# Supplementary Note: The Tyrosine-Rich Face of a Fish CD209-Like Lectin and a Helical Minibinder

## The covered surface

The surface covered by the binder is a patch where a target helix, a pair of strand segments and several loops come together. It is rich in tyrosine, with a tryptophan close by, and charged side chains of both signs sit among the rings. A binder therefore meets broad aromatic surfaces that suit nonpolar contact, as well as lysines and glutamates that reward or punish charge.

The target is CD209 antigen-like protein A (dendritic cell-specific ICAM-3-grabbing non-integrin) from Percomorphaceae, a large group of spiny-rayed fishes; the sequence used may be a single domain. CD209 proteins belong to the C-type lectin family, known for recognizing sugars.

Target sequence: MAGKLCPEGWKRFGCSCYFKSTKQKSWYESKKDCENRGSDLVIINSKEEQKIVSELSKNGVSWIGLWTKQPDSGETNQWKWVDGSTLTQDFWATGEPQYSGYSSAAYCDQHGRWRREYLYNSKNWICEKKISCFL

The binder is an 84-residue minibinder whose first two helices are the subject here.

Starting binder sequence: PPSPRVRRLRAQLPRRADRAMDRIMRLEERAERRGGGLAEALAALIARLARVMQKAKKADEPTEAQLLRFIRALERIVRELRKL

Predicted complex (target, then binder):
Amino acid sequence: MAGKLCPEGWKRFGCSCYFKSTKQKSWYESKKDCENRGSDLVIINSKEEQKIVSELSKNGVSWIGLWTKQPDSGETNQWKWVDGSTLTQDFWATGEPQYSGYSSAAYCDQHGRWRREYLYNSKNWICEKKISCFL
Amino acid sequence: PPSPRVRRLRAQLPRRADRAMDRIMRLEERAERRGGGLAEALAALIARLARVMQKAKKADEPTEAQLLRFIRALERIVRELRKL
Repeated sequence: MAGKLCPEGWKRFGCSCYFKSTKQKSWYESKKDCENRGSDLVIINSKEEQKIVSELSKNGVSWIGLWTKQPDSGETNQWKWVDGSTLTQDFWATGEPQYSGYSSAAYCDQHGRWRREYLYNSKNWICEKKISCFL
Repeated sequence: PPSPRVRRLRAQLPRRADRAMDRIMRLEERAERRGGGLAEALAALIARLARVMQKAKKADEPTEAQLLRFIRALERIVRELRKL
């Protein structure tokens, strides 16, 4: 079925294509790069998808599409995916996410666990693009 | 050991950067609707913000003078964002 090809240089898994950057950018710059490629930062909804992202992150810790705004006083961070959906299953490292009082995003570390970091720090990133599985 | 003033100045950097990024993200929503020069101006400011914070992160035991320069750079970015 020839209609299931990913763009050149992207890795296919299921009905999605994944791009791992070779450069490092802030979370927002990484998000804009994914958007310019017709995609967005990766959203992880399953253990299987987490395994793919973990493998891609071994050669450079990578921003994922999970972030939170600075919480109001006395509140905890409310983490959401870039498509607005709520966090259901997570893969946080022990002790994460630490409270920062600032807007933050998640990245996948070299061991496949999520960690919180400030939006302006530079990291590799992973984009995800859905493809048609039946064309 | 860093003085209390150096510690206070260093603590300001992430807070100021976060405020700038929050405003950038709100303006970016408007830029996608309008297009034109706003998107380009925001991209330049994002790159400047990232560069300031990367330099601040790399600075080992920064002096008060270095910290004030980083703070002023962030303030200039916020001032530019206010004009947009």

On the target, the helical part of the patch includes Tyr28, Glu29, Lys32 and Glu35. Trp67, Glu117 and Tyr118 lie in strands, and Tyr102, Ser103, Tyr120 and Asn121 lie in loops. Every structure and every binding outcome below is computed; none is measured. Each design is compared with the parent, the best design so far, and replaces it only if it is predicted to bind better.

## Helix 1 and its partner helix

The first design carries the change I24Q, in helix 1 of the binder. The starting binder has no reliably predicted placement on the target, so the contacts of the old Ile24 are unknown. The I24Q variant should bind the target less tightly than the parent, and the parent is kept. The new Gln24 has no dependable placement either. Glutamine swaps a nonpolar side chain for a polar one, which may suit a tyrosine-rich surface less well.

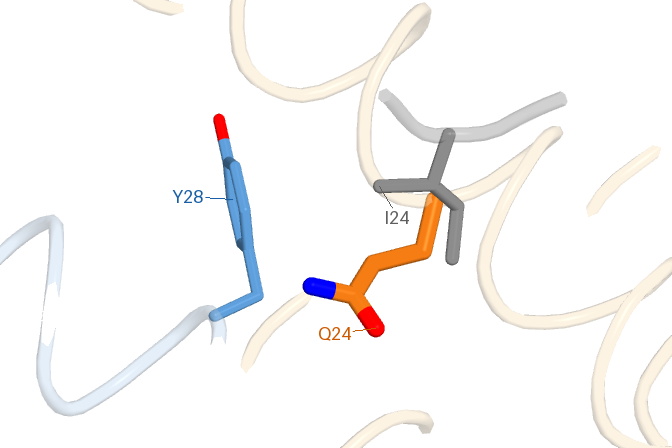
Close-up of I24Q with target Tyr28; the old side chain is gray, the new one orange and the target residue blue. These views use one predicted model apiece and draw its polar contacts as dashes; a bond that most other predictions lack is treated as absent in the text.

The next design makes the change I24E at the same binder position, again from the starting sequence, where the contacts of Ile24 remain unresolved. Given I24E, the model would expect binding that is diminished, so the parent stands. Glu24 has no trustworthy pose. Both polar replacements are predicted to cost affinity, with or without a charge, which is consistent with a preference for a nonpolar side chain here.

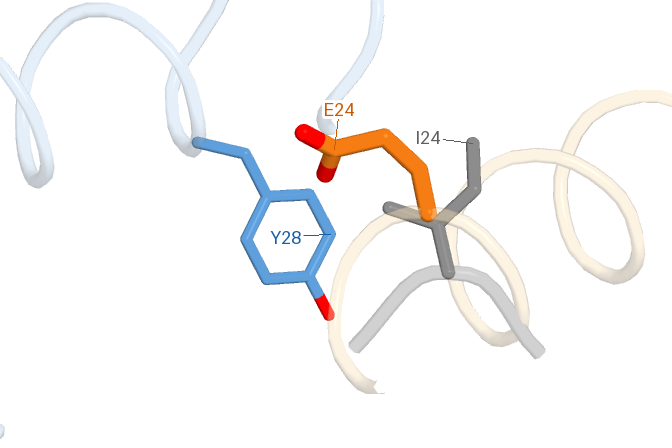
Close-up of I24E with target Tyr28.

A17V enlarges a small residue nearer the start of binder helix 1. What Ala17 touches cannot be said with confidence in this parent. The binder bearing A17V is predicted to underperform the parent and is set aside. Val17 is not placed reliably, so the contacts do not explain the result; the added bulk is one possible cause.

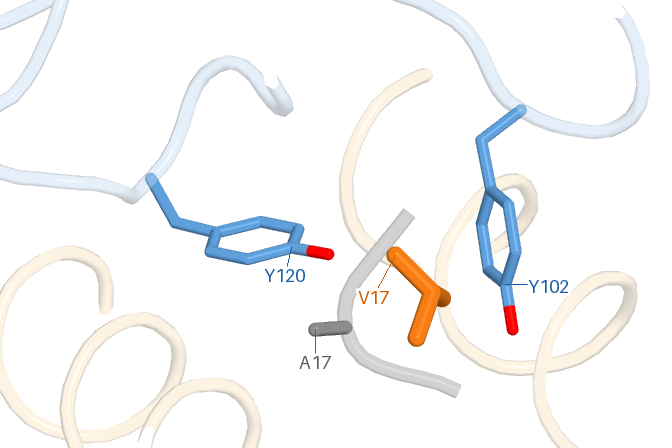
Close-up of A17V with target Tyr102 and Tyr120.

I46T moves to binder helix 2 and exchanges a branched nonpolar side chain for a branched one with a hydroxyl group. The contacts of the old Ile46 are still undefined. The I46T variant should bind the target about as well as the parent, and it is not carried forward. Thr46 also lacks a reliable pose, so there is no structural basis for saying why the exchange is neutral in this background.

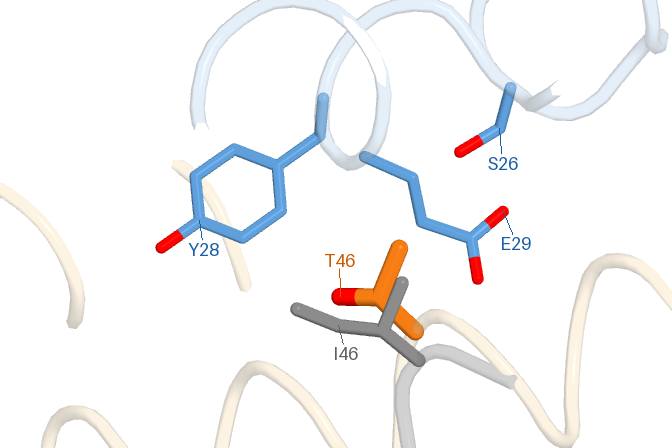
Close-up of I46T with target Ser26, Tyr28 and Glu29.

M25F returns to binder helix 1, replacing a flexible nonpolar side chain with an aromatic one. Met25 has no confidently assigned partners in this parent. Given M25F, the model would expect binding that is essentially unaltered, and the parent does not change. Phe25 has no settled contacts to report. Both residues are large and nonpolar, which may be why the exchange makes little difference.

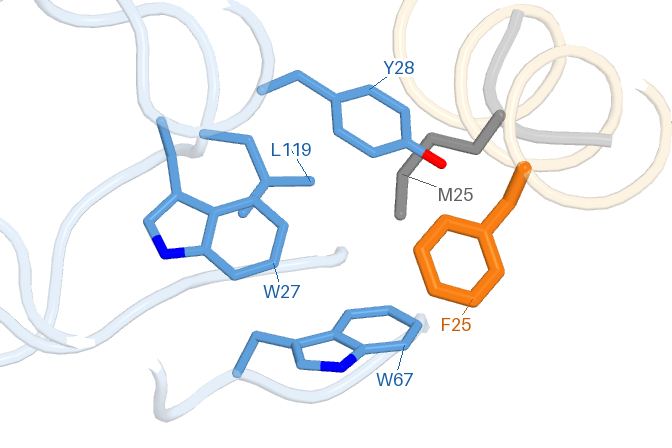
Close-up of M25F with target Trp27, Tyr28, Trp67 and Leu119.

E28D shortens an acidic side chain in binder helix 1 while keeping its negative charge. As before, the old residue, Glu28, cannot be assigned contacts. The binder bearing E28D is predicted to outperform the parent, and it becomes the new parent. The complex now has a usable predicted pose, in which binder Asp28 hydrogen-bonds to target Tyr28, rests against the same residue and forms a salt bridge with target Lys32. The opposite charges on Asp28 and Lys32 are a natural match, although Glu28 carries the same charge, so charge alone cannot account for the gain.

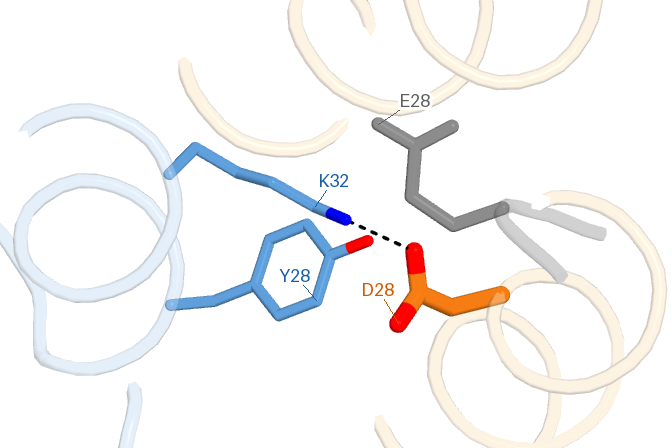
Close-up of E28D with target Tyr28 and Lys32.

## The target-facing side of helix 2

A50L places a much larger nonpolar side chain on binder helix 2. In the parent, Ala50 only grazes target Glu29 and Tyr120. The A50L variant should bind the target less tightly than the parent, which is therefore retained. With Leu50 in place, the predicted pose is no longer reliable. The likely reason is size: a position that sits close to the target with a tiny side chain may have no room for a large one.

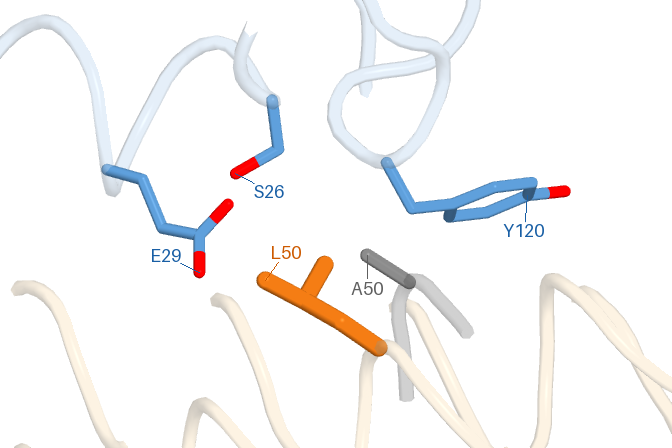
Close-up of A50L with target Ser26, Glu29 and Tyr120.

A47H introduces a polar ring into binder helix 2. The old Ala47 makes only marginal contact with target Glu29. Given A47H, the model would expect binding that is about the same, and the parent stays in place. His47 gains a hydrogen bond to target Glu29, but the salt bridge between binder Glu32 and target Lys32 disappears. The gain and the loss may roughly cancel.

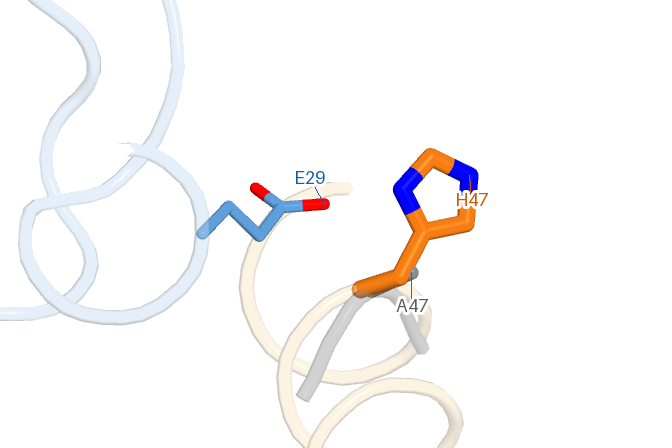
Close-up of A47H with target Glu29.

K57R, farther along binder helix 2, exchanges one positively charged side chain for another. Lys57 has no consistent partner on the target in the parent. The binder bearing K57R is predicted to perform much like the parent and is not adopted. Arg57 does form a hydrogen bond to target Asn121, yet the prediction barely responds, perhaps because a single polar contact adds little here.

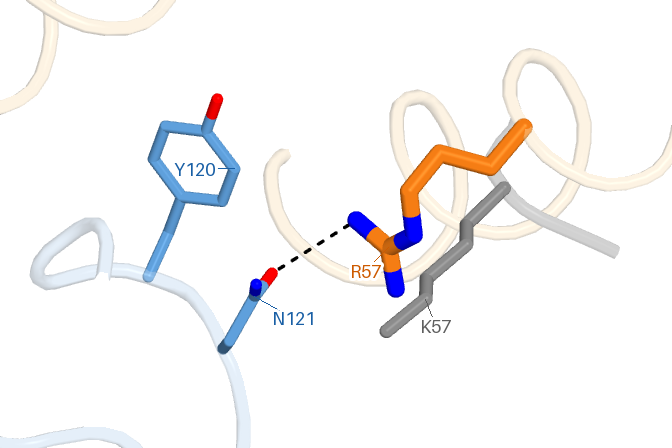
Close-up of K57R with target Tyr120 and Asn121.

A47S revisits binder position 47 with a small hydroxyl-bearing side chain. Ala47 still has only its slight contact with target Glu29. The A47S variant should bind the target about as well as the parent, so nothing is carried forward. Ser47 makes the same faint contact with Glu29. Small size and an unchanged contact fit the neutral outcome.

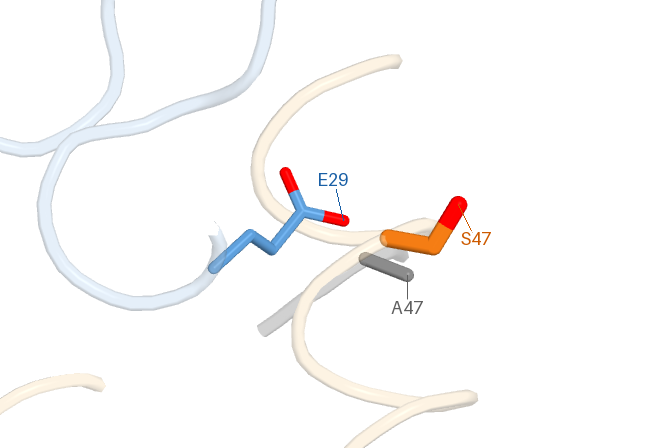
Close-up of A47S with target Glu29.

I46T is now tried again, this time in the parent that carries Asp28. Here the old Ile46 has a defined role, lying against target Tyr28 and Glu29. Given I46T, the model would expect binding that is greatly improved, and the change is carried forward. Thr46 keeps both of those contacts. The differences lie elsewhere: binder Leu42 now packs against target Tyr28 and binder Leu49 against target Tyr120, while the salt bridge between binder Glu32 and target Lys32 is lost. The added nonpolar contacts with the two tyrosines may be what helps, since position 46 itself touches the same residues as before.

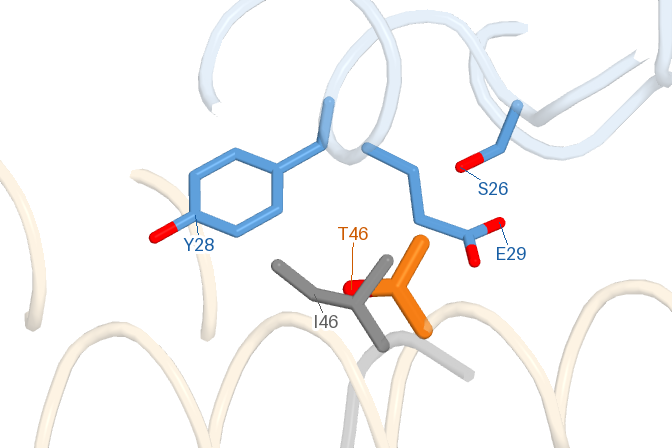
Close-up of I46T, in the binder carrying Asp28, with target Ser26, Tyr28 and Glu29.

## Between Tyr120 and Tyr28

A17D puts a negative charge at binder position 17 in helix 1. Ala17 now has a clear contact, resting against target Tyr120. The binder bearing A17D is predicted to underperform the parent by a wide margin, and it is dropped. No reliable pose survives for Asp17. Replacing a small nonpolar group with a charged one beside an aromatic ring is a plausible cause.

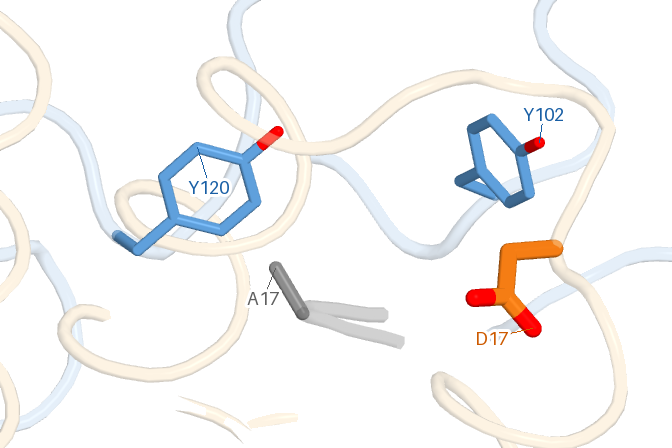
Close-up of A17D with target Tyr102 and Tyr120, the variant laid onto the pose of the earlier design.

T46N tests a larger, amide-bearing side chain in binder helix 2. Thr46 lies against target Tyr28 and Glu29. The T46N variant should bind the target far less tightly than the parent, which is kept. Asn46 retains contact with Tyr28 but not with Glu29. Elsewhere, binder Met21 gains contact with target Tyr28, binder Leu42 loses its own contact there, and binder Asp28 comes close to target Glu35, which has the same charge. That repulsion, together with the lost leucine contact, may contribute to the drop.

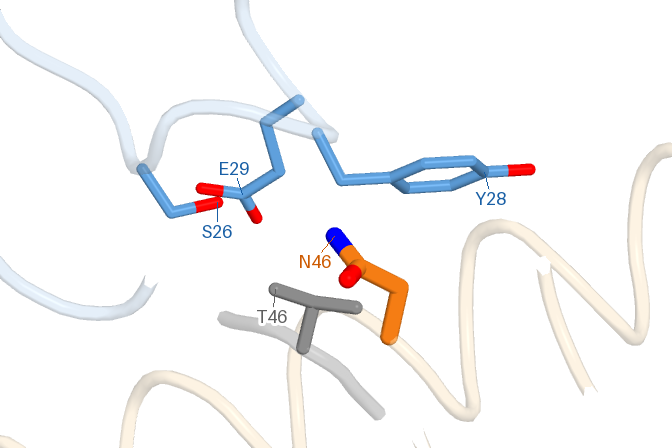
Close-up of T46N with target Ser26, Tyr28 and Glu29.

T46S trims the same binder side chain but leaves its hydroxyl group. The starting point is again Thr46 against target Tyr28 and Glu29. Given T46S, the model would expect binding that is nearly unaltered, and the parent remains. Ser46 still packs against Tyr28 and adds a hydrogen bond to target Ser26, though its contact with Glu29 is gone. Losing the Glu29 contact is therefore not enough by itself to explain the asparagine result. A small side chain with a hydroxyl appears to be accepted here.

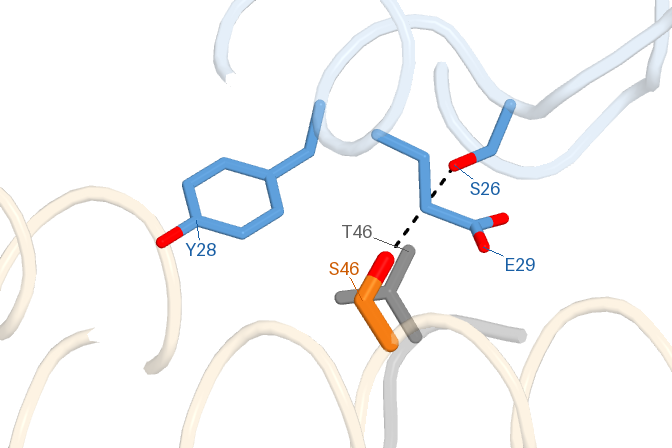
Close-up of T46S with target Ser26, Tyr28 and Glu29.

## The neighborhood of Tyr120

P14M replaces a proline near the beginning of binder helix 1 with a long, flexible nonpolar side chain. Pro14 makes only slight contact with target Tyr120. The binder bearing P14M is predicted to outperform the parent by a wide margin, and it becomes the new parent. Met14 packs against target Tyr102 and Tyr118. Nearby, the backbones of binder Ala17 and Asp18 gain hydrogen bonds to target Tyr120, and Asp18 also packs against target Ser103. Some contacts are lost: Met21 with target Leu119, Leu42 with target Tyr28, and the salt bridge between binder Asp28 and target Lys32. A longer nonpolar side chain beside two aromatic residues is a likely part of the gain.

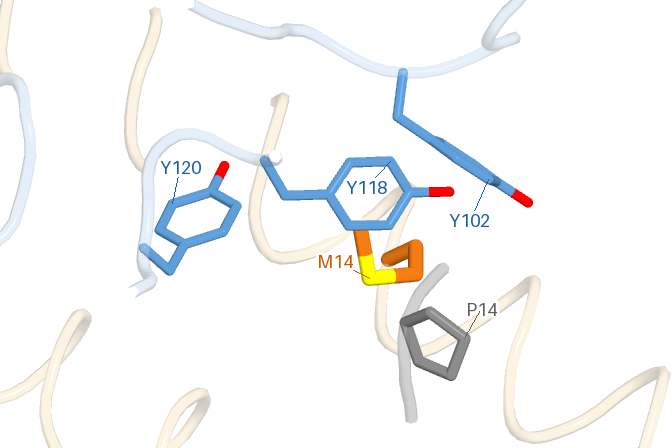
Close-up of P14M with target Tyr102, Tyr118 and Tyr120.

M21L exchanges one nonpolar side chain for another in binder helix 1. Met21 lies against target Tyr28 and Tyr120. The M21L variant should bind the target less tightly than the parent, so Met21 stays. Leu21 touches the same two tyrosines, and the listed contacts do not explain the loss. The difference in shape between the two side chains may matter, but this remains a guess.

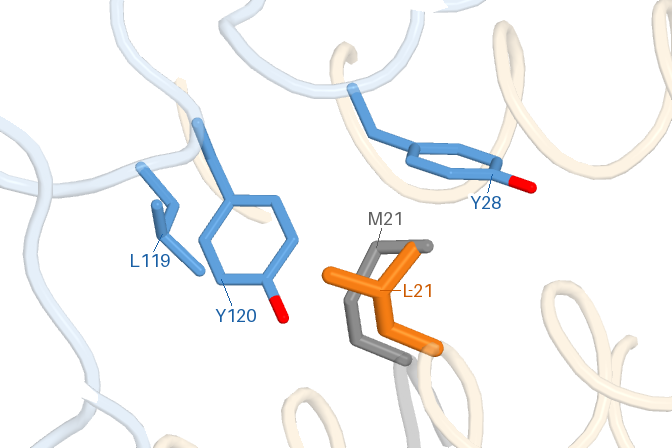
Close-up of M21L with target Tyr28, Leu119 and Tyr120.

M53R places a positive charge in binder helix 2. The old Met53 packs against target Tyr120. Given M53R, the model would expect binding that is severely diminished, and the parent is retained. Arg53 has no dependable pose. Giving up a nonpolar contact with an aromatic ring for a charged group is the probable reason.

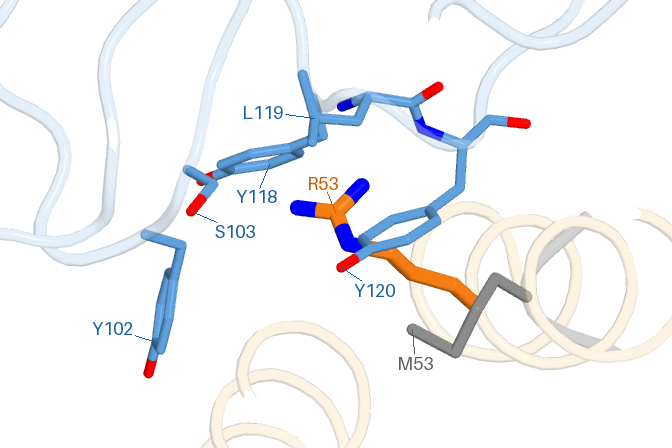
Close-up of M53R with target Tyr102, Ser103, Tyr118, Leu119 and Tyr120, the variant laid onto the pose of the earlier design.

## The assembled interface

The best design overall is the parent that carries P14M, E28D and I46T together. It is predicted to bind far better than the starting binder, and its modelled interface is confident.

Final binder sequence: PPSPRVRRLRAQLMRRADRAMDRIMRLDERAERRGGGLAEALAALTARLARVMQKAKKADEPTEAQLLRFIRALERIVRELRKL

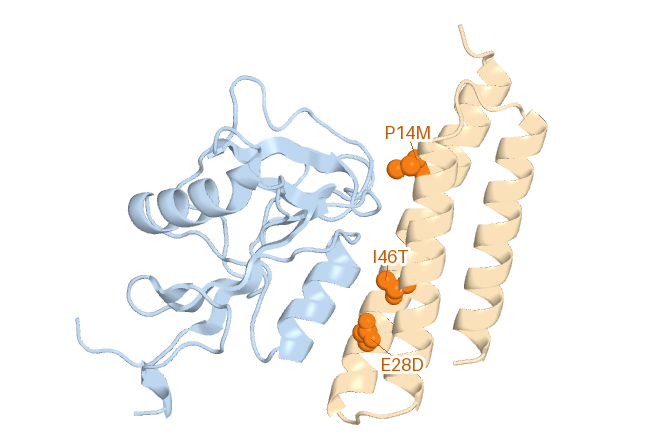
The whole final complex, with the target pale blue, the binder pale orange and the side chains that differ from the start shown as orange spheres.

## What this target wants from a binder

The predictions favor a nonpolar ridge set against the target's tyrosines. In the final model, binder Met14 meets target Tyr102 and Tyr118, Met21 bridges Tyr28 and Tyr120, Ile24 and Met25 lie on Tyr28, and Leu49 and Met53 lie on Tyr120. Positions 24 and 53 are predicted to suffer when made polar or charged. Position 21 appears to prefer methionine even to leucine, for reasons the contacts leave open, whereas position 25 seems to tolerate phenylalanine, though that was judged without a reliable pose.

Close to the target, small side chains are favored. Binder position 17 does best with alanine, as both a larger residue and a charged one are predicted to weaken binding. Position 50 likewise disfavors leucine. Position 47 is more forgiving and accepts serine or histidine with little predicted effect. At position 46, threonine and serine are about equal and asparagine is much worse. The advantage of threonine over isoleucine appears only in the binder that already carries Asp28, so it may depend on the surrounding sequence.

Acidic side chains have a place where they meet a partner. In the final model, binder Asp22 pairs with target Lys69 and binder Glu32 with target Lys32, while Asp28 hydrogen-bonds to Tyr28. Asp18 hydrogen-bonds to Ser103 and Tyr120. Target Glu35 is close enough to make misplaced negative charge a risk.

The polar contacts at the far end of binder helix 2, where Gln54 reaches Tyr120 and Ser122, look like useful additions, but no change tests them. At position 57, lysine and arginine are predicted to be nearly interchangeable. What the predictions advise against most strongly is charge at positions 17 and 53, where the binder faces Tyr120.